Client: The target is a cyanobacterial protein with a blue (type 1) copper domain, and the binder is an antibody Fv.

Target: MVRAKTIVKSLLAVVALTGLAACQTELEVPNDAVSGDGTVDENVMLNTQPTISVAMNAEGREFSLDGDEEANPTLSVPQGSMVEVTFCSTGGTHDWVVDELNVATEQVSDGDECSTVQFTADQVGEFEYYCSVGNHREEGMVGVLIVE

Starting design: VH: DVQLQESGPSLVKPSQTLSLTCSVTGDSNSDNIWSWIRKFPGNRLEYMGYVDELDDADYNPSLKSRISITRDTSKNQYYLDLNSVTTEDTATYYCANYPVYYWGQGTLVTVSA VL: DIVLTQSPATLSVTPGNSVSLSCRASQSVYRNLHWYQQKSHESPRLLIKAASTRMSGIPSRFSGSGSGTDFTLSINSVETEDFGMYFCQQNFHDPFTFGGGTKLEIK

Predicted starting complex, target first:
Amino acid sequence: MVRAKTIVKSLLAVVALTGLAACQTELEVPNDAVSGDGTVDENVMLNTQPTISVAMNAEGREFSLDGDEEANPTLSVPQGSMVEVTFCSTGGTHDWVVDELNVATEQVSDGDECSTVQFTADQVGEFEYYCSVGNHREEGMVGVLIVE
Amino acid sequence: DVQLQESGPSLVKPSQTLSLTCSVTGDSNSDNIWSWIRKFPGNRLEYMGYVDELDDADYNPSLKSRISITRDTSKNQYYLDLNSVTTEDTATYYCANYPVYYWGQGTLVTVSA
Amino acid sequence: DIVLTQSPATLSVTPGNSVSLSCRASQSVYRNLHWYQQKSHESPRLLIKAASTRMSGIPSRFSGSGSGTDFTLSINSVETEDFGMYFCQQNFHDPFTFGGGTKLEIK
């Protein structure tokens, strides 16, 4: 779960320390223990990237992280992260869109099943996320996604 | 279950205002948004617009000078007014949810002198 | 306005055979492309929402695929109850628009 402004920065610090503790990767099966050691599945190695889960809600003209009242929070994720956004409405009809990353949820209404999208944050930068419904973007239903 | 029922005149004369009502039952969420859509002879469908939970209306630009969509949340009713109709406005009119997943039964409106 | 071009306009098929219906958008609508069936004297019925999500109660022989601008509705082993009109619709760009339809008829 990614919190609004500070969780990714704290996560980056933890990841760096966890990366240094990557000496624990020595627990991987030794090459001599794998009779088909040429069979290491590169897809398995790619699947070790952490998935960042974002639970986002919307009501009125505001986005919020689930369990947090901050309106339109700034989101920060590390470059290369697999990000999964679960988007729900708690009032009205909304979506969650980031044009530069070519990602858009379905439009959901209060009481509907949530919409989930995934993307890889491989472009460094600051990107606007917004609601495309009606005039919501023009009324300020926008936030910032930082990839760094 | 949500049910949508259109009502209003089936015959309107040119230059008059077409007025229709959508009655919604089985929906306890006053934040839901309801749309108007019409189907012309020849199977062409046109999205007309909606009024949202904050009473902000959004209309198809092709109709913007003639259309008004309003609501009465105490009655759970949604209204379409289309001014200055011509025979080209002859169509079956539907209400539907926004962003348009399920539709009412539809009501045929003929514009004829 | 976003133009949705459906092809073919008419598709004649013997029951039991499979068909594919095409919908092409003039601009990307992401996955905001929906498929409706409309039989004579009935309201449109949503079959597939968001390109590929089959609605509850819709037979598994219906499936959807695509994203961006190119979308397909597939019907495996067409049944006699499947004949009628099929429309695609986008709800991402204002105003929402519909395709011109594909008539599925018995061969």

Where is the site?

Consultant: Mostly on loops, around target Arg61, Gly91 to Asp110, and Ser132. Structures and binding effects alike are computed, not measured. HC and LC mark the binder's heavy and light chains, each numbered sequentially.

Client: What do HC E53Q and HC Y98A do?

Consultant: Predicted binding is much weaker than for the start, which remains the incumbent. HC Glu53 lay against target Gly92, and HC Tyr98 covered target Thr93 and Val133. The variant has no reliable placement; losing the ring may matter, but the changes cannot be separated.

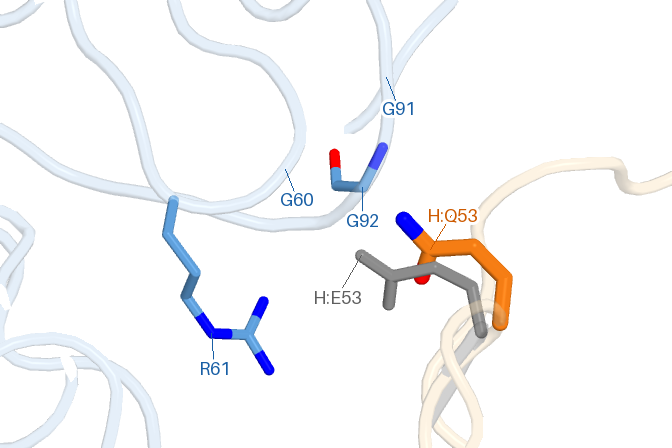
HC E53Q near target Arg61 and Gly92, with the old side chain gray, the new orange and target residues blue. Each close-up shows one of several predicted models, with close polar atoms joined by dashes; the text counts only contacts that most of the models share.

Client: And LC A50H with LC F96A?

Consultant: The pair is predicted to strengthen binding greatly, and becomes the incumbent. In CDR-L2, LC Ala50 touched only target Glu106; histidine also reaches Gln107 and hydrogen-bonds to its backbone. LC Phe96 merely grazed target Gln107, and alanine makes no lasting contact. LC Arg31 also gains a salt bridge to target Glu106. The histidine plausibly helps, though it shares the credit.

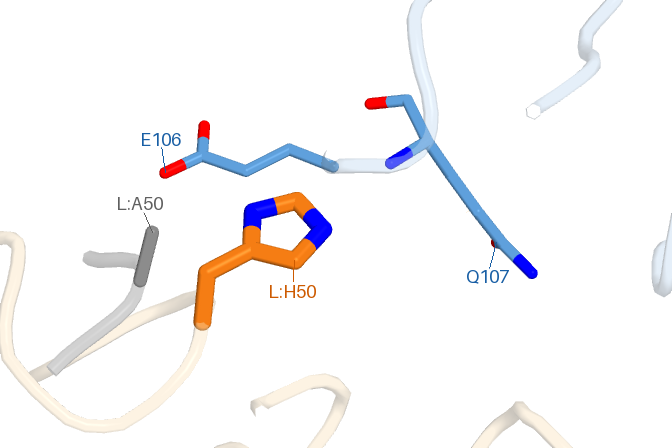
LC A50H beside target Glu106 and Gln107.

Client: What about HC D52N and LC Y30D?

Consultant: This variant is expected to be a far weaker binder, and cannot be placed with confidence. HC Asp52 formed a salt bridge with target Arg61, while LC Tyr30 lay across target Val97, Asn102, Val103 and Ala104 and hydrogen-bonded to Asp99. Asparagine lacks the charge, and aspartate might repel target Asp99.

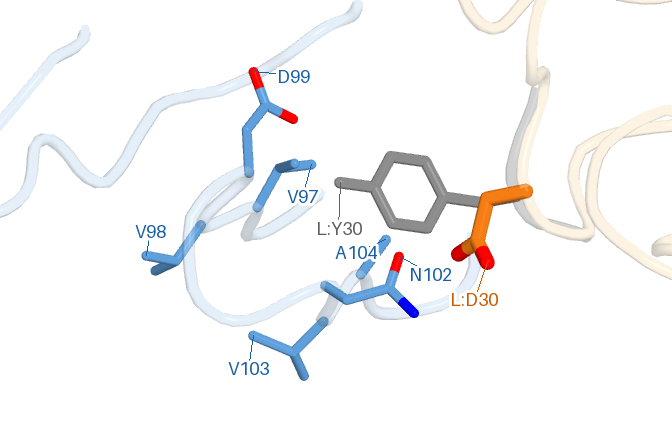
LC Y30D laid onto the earlier pose, near target Val97, Asp99 and Ala104.

Client: Suppose HC D52N comes with HC N29G?

Consultant: That round underperforms badly in silico, again without a dependable pose. HC Asn29 had no persistent contact in the incumbent, so suspicion falls on the lost charge facing target Arg61, although glycine could also loosen CDR-H1.

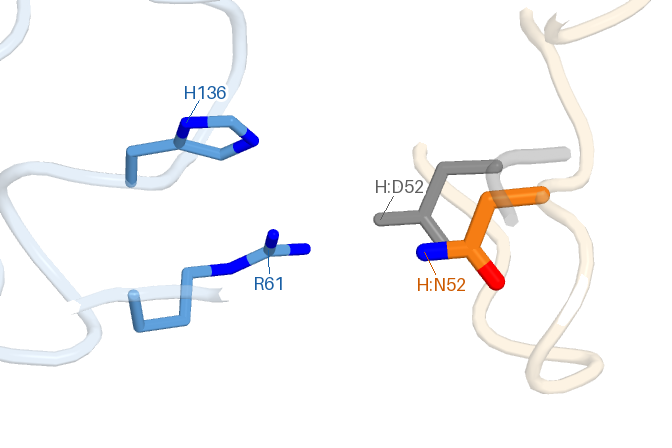
HC D52N laid onto the earlier pose, near target Arg61 and His136.

Client: How do HC L54P and LC R31S fare?

Consultant: They are predicted to weaken binding sharply. HC Leu54 rested on target Gly60 and LC Arg31 paired with target Glu106; neither replacement keeps a contact. A hydrogen bond from LC Asn91 to target Gln107 also goes. Proline may distort CDR-H2.

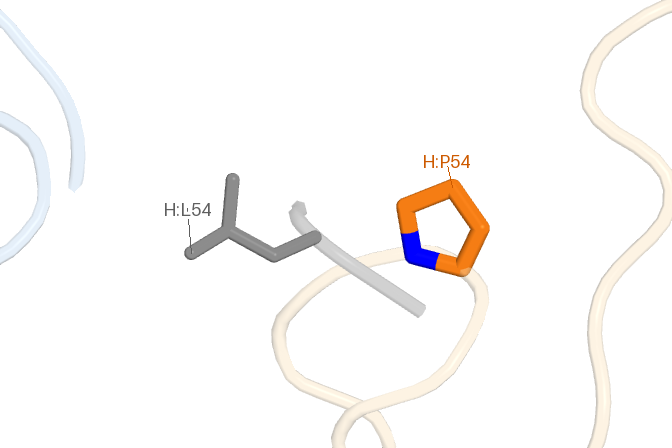
HC L54P, with the old binder laid onto the new pose and no target residue close enough to draw.

Client: And LC R31Q with LC T53P?

Consultant: Predicted binding is far weaker. Glutamine gives up the salt bridge to target Glu106 and only brushes Ala104. LC Pro53, like the threonine, hardly meets target Glu106, but could strain its loop. HC Asp58 also leaves target Gly134 and Asn135.

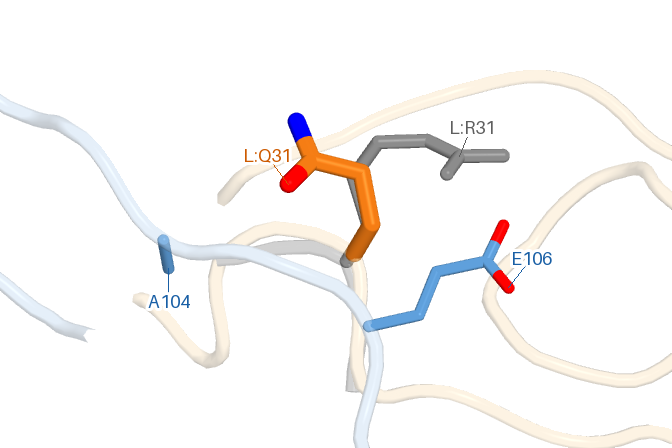
LC R31Q near target Ala104 and Glu106.

Client: What happens with HC I33L and LC R31M?

Consultant: Predicted binding is about the same, so the incumbent stays. HC Ile33 touched target Gly92, whereas leucine touches Thr93. Methionine loses the salt bridge to target Glu106, which therefore seems dispensable here. The earlier losses may owe something to the prolines, or to shorter, polar replacements for LC Arg31.

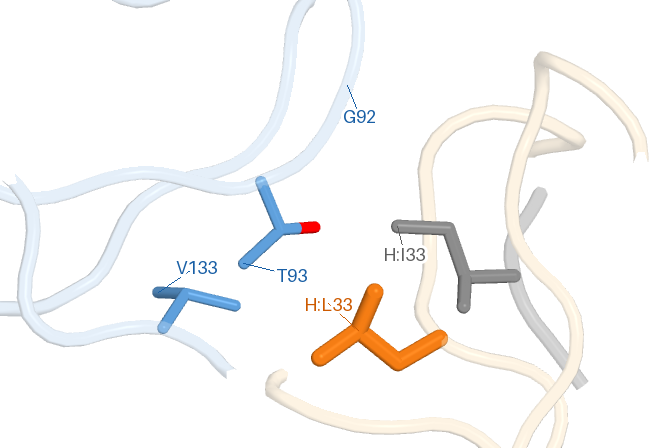
HC I33L among target Gly92, Thr93 and Val133.

Client: What of HC A57S and LC F92Y?

Consultant: Together they underperform heavily in silico. HC Ala57 skimmed target Asn135, and serine loses that touch. In CDR-L3, LC Phe92 sat against target Val97 and Ser132; tyrosine instead meets Tyr130 and hydrogen-bonds to Glu128 and Arg137. The pose shifts, and HC Asp56 loses its salt bridge to target Arg61. Perhaps the added hydroxyl does not fit the original niche.

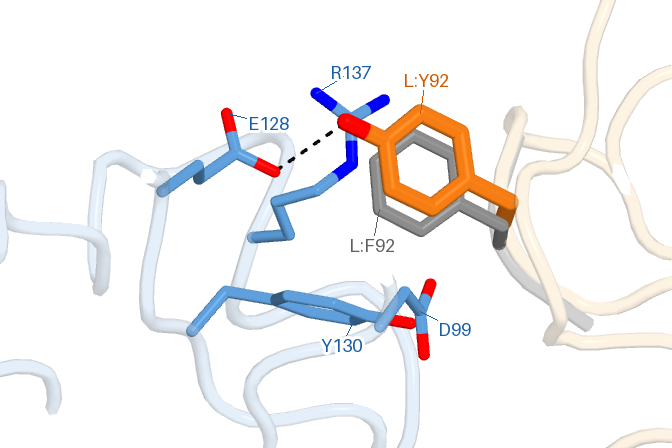
LC F92Y near target Glu128, Tyr130 and Arg137, with the old binder laid onto the new pose.

Client: And LC N32H with LC F92H?

Consultant: This design is expected to be a stronger binder, and takes over as incumbent. LC His32 keeps the asparagine's contact with target Gln107 and adds a hydrogen bond to the Thr105 backbone. LC His92 stays against target Val97 and Ser132 while hydrogen-bonding to Tyr130 and Ser132. Compact polar rings seem to add bonds without sacrificing fit.

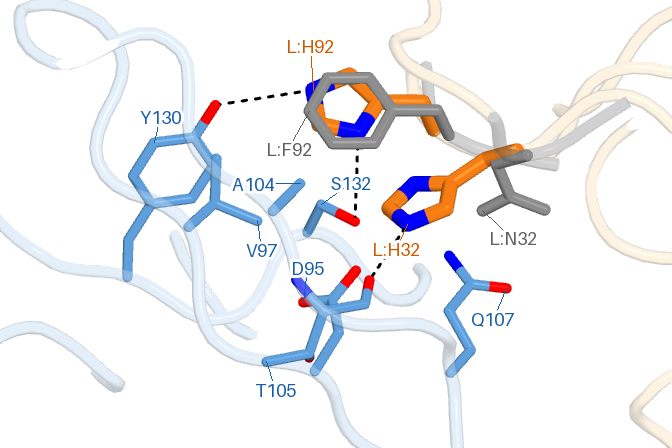
LC F92H and LC N32H with target Val97, Thr105, Gln107, Tyr130 and Ser132.

Client: What does HC D52N do alongside LC Y30W?

Consultant: Predicted binding is much weaker, and no trustworthy pose emerges. Tryptophan keeps a ring for the patch around target Val97 but lacks the hydroxyl that can bond to Asp99. Neutralizing the charge opposite target Arg61 is the recurring suspect, though that change never appears alone.

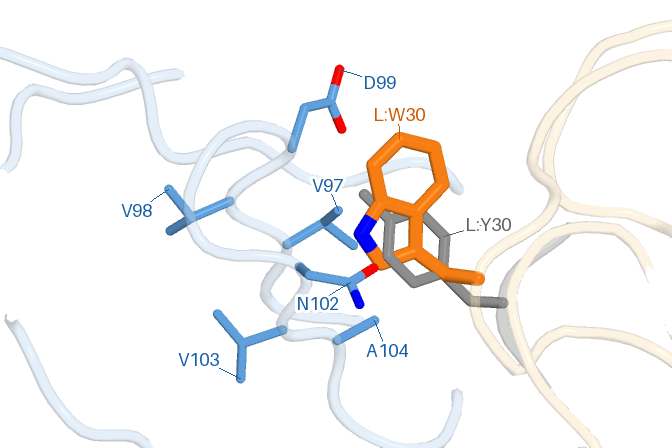
LC Y30W near target Val97, Asp99 and Val103.

Client: How about HC Y50H and HC D58E?

Consultant: The pair underperforms in silico. HC Tyr50 leaned on target Gly134, and histidine does not. HC Glu58 keeps the aspartate's contacts with target Gly134 and Asn135, adding a hydrogen bond to the latter's backbone. HC Asp31 and HC Leu54 lose touch with target Asp110 and Gly60, respectively, which may offset that gain.

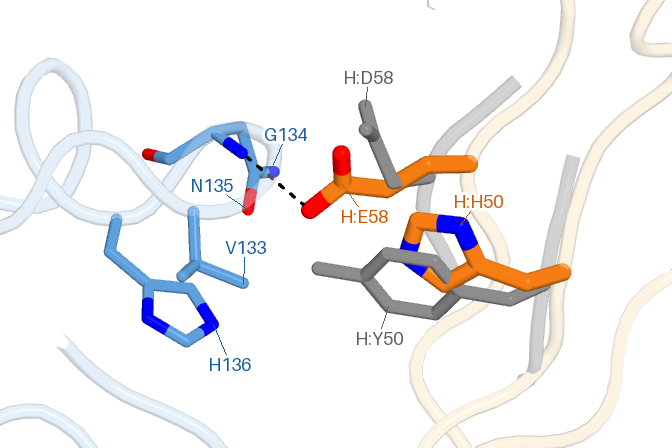
HC D58E and HC Y50H beside target Gly134 and Asn135.

Client: And HC D31L with LC Y30K?

Consultant: They are predicted to weaken binding greatly. HC Asp31 hydrogen-bonded to the target Gly92 backbone, despite sitting near the like-charged Asp110; leucine holds no contact. LC Lys30 forms a salt bridge with target Asp99 and still touches Ala104, but abandons Val97, Asn102 and Val103. The new charge pair apparently cannot repay these combined losses.

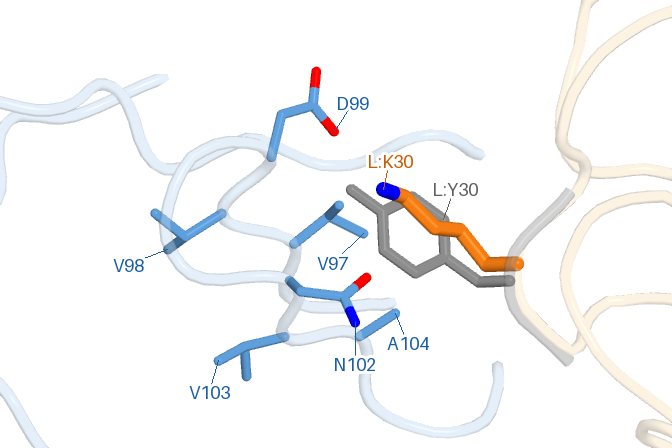
LC Y30K near target Val97, Asp99 and Ala104.

Client: What comes of HC Y50V and LC T53V?

Consultant: Predicted binding is essentially unchanged, and neither is kept. HC Val50 drops the contact with target Gly134, while LC Val53 remains marginal to target Glu106. HC Asp58 gains a hydrogen bond to the target Asn135 backbone, perhaps compensating. Losing the tyrosine's contact therefore seems insufficient to explain the round with HC Y50H.

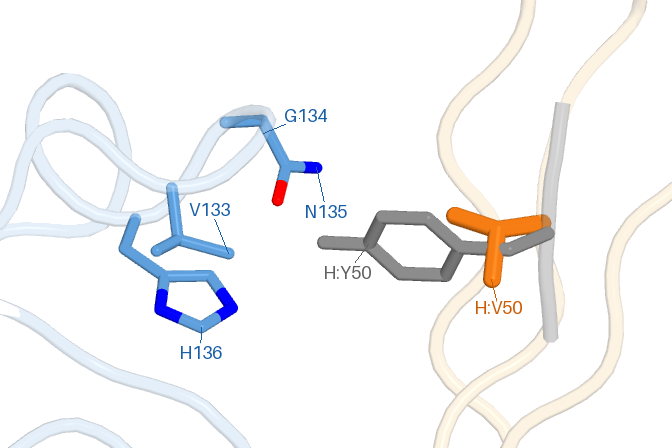
HC Y50V near target Val133 and Gly134.

Client: And HC P99L with LC H32N?

Consultant: The result is expected to be a weaker binder. In CDR-H3, leucine keeps the proline's contact with target Thr93 and adds Gln107. LC Asn32 still meets target Gln107 but loses the bond to the Thr105 backbone. That suggests the histidine contributes, although removing proline could also relax CDR-H3.

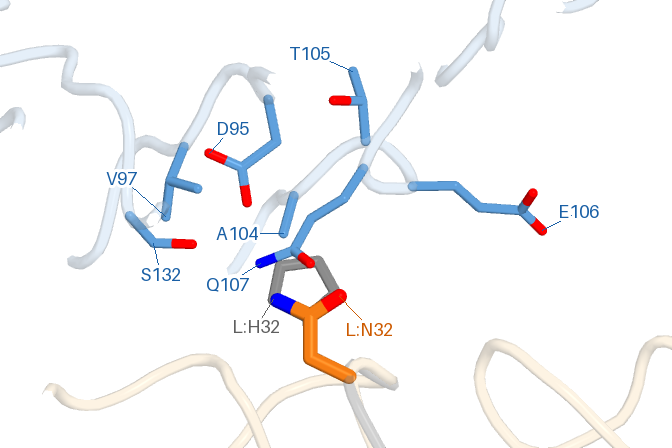
LC H32N near target Thr105 and Gln107.

Client: What about HC Y98W and LC N91Q?

Consultant: They perform about like the incumbent in silico and are not adopted. HC Trp98 extends the tyrosine's contact with target Val133 to Thr93. LC Gln91 keeps its backbone hydrogen bond to target Gln107 but loses the asparagine's side-chain bond. Gain and loss may cancel.

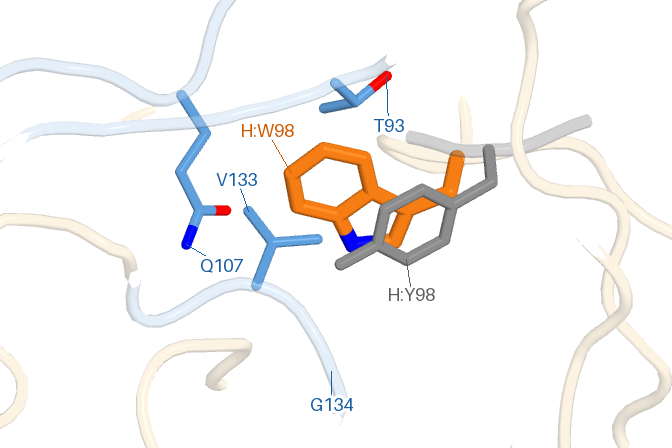
HC Y98W near target Thr93 and Val133.

Client: Which design is best overall?

Consultant: The one carrying LC N32H, A50H, F92H and F96A. Its modelled interface is confident, and its predicted binding is far stronger than the start's.

Final design: VH: DVQLQESGPSLVKPSQTLSLTCSVTGDSNSDNIWSWIRKFPGNRLEYMGYVDELDDADYNPSLKSRISITRDTSKNQYYLDLNSVTTEDTATYYCANYPVYYWGQGTLVTVSA VL: DIVLTQSPATLSVTPGNSVSLSCRASQSVYRHLHWYQQKSHESPRLLIKHASTRMSGIPSRFSGSGSGTDFTLSINSVETEDFGMYFCQQNHHDPATFGGGTKLEIK

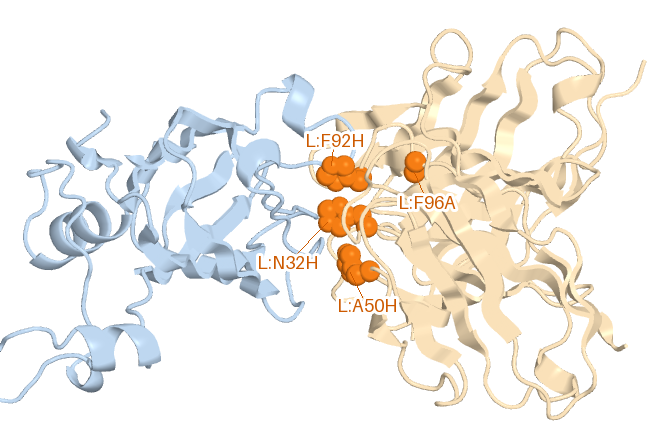
The final complex, with the target pale blue, the binder pale orange and changed side chains as orange spheres.

Client: So what does this target want?

Consultant: The predictions favor compact, hydrogen-bonding rings: LC His32 and LC His50 along the backbone of target Thr105 and Gln107, and LC His92 at target Tyr130 and Ser132. They favor keeping LC Tyr30 over the patch around target Val97, acidic HC Asp52 and HC Asp56 facing target Arg61, HC Asp31 by target Gly92, and an aromatic at HC 98 against target Val133. HC 50 and LC 31 tolerate some nonpolar replacements.

They argue against neutralizing HC Asp52, putting charge at LC 30, tyrosine at LC 92, or proline at HC 54 or LC 53. Because every round pairs its changes, each of these preferences is an inference.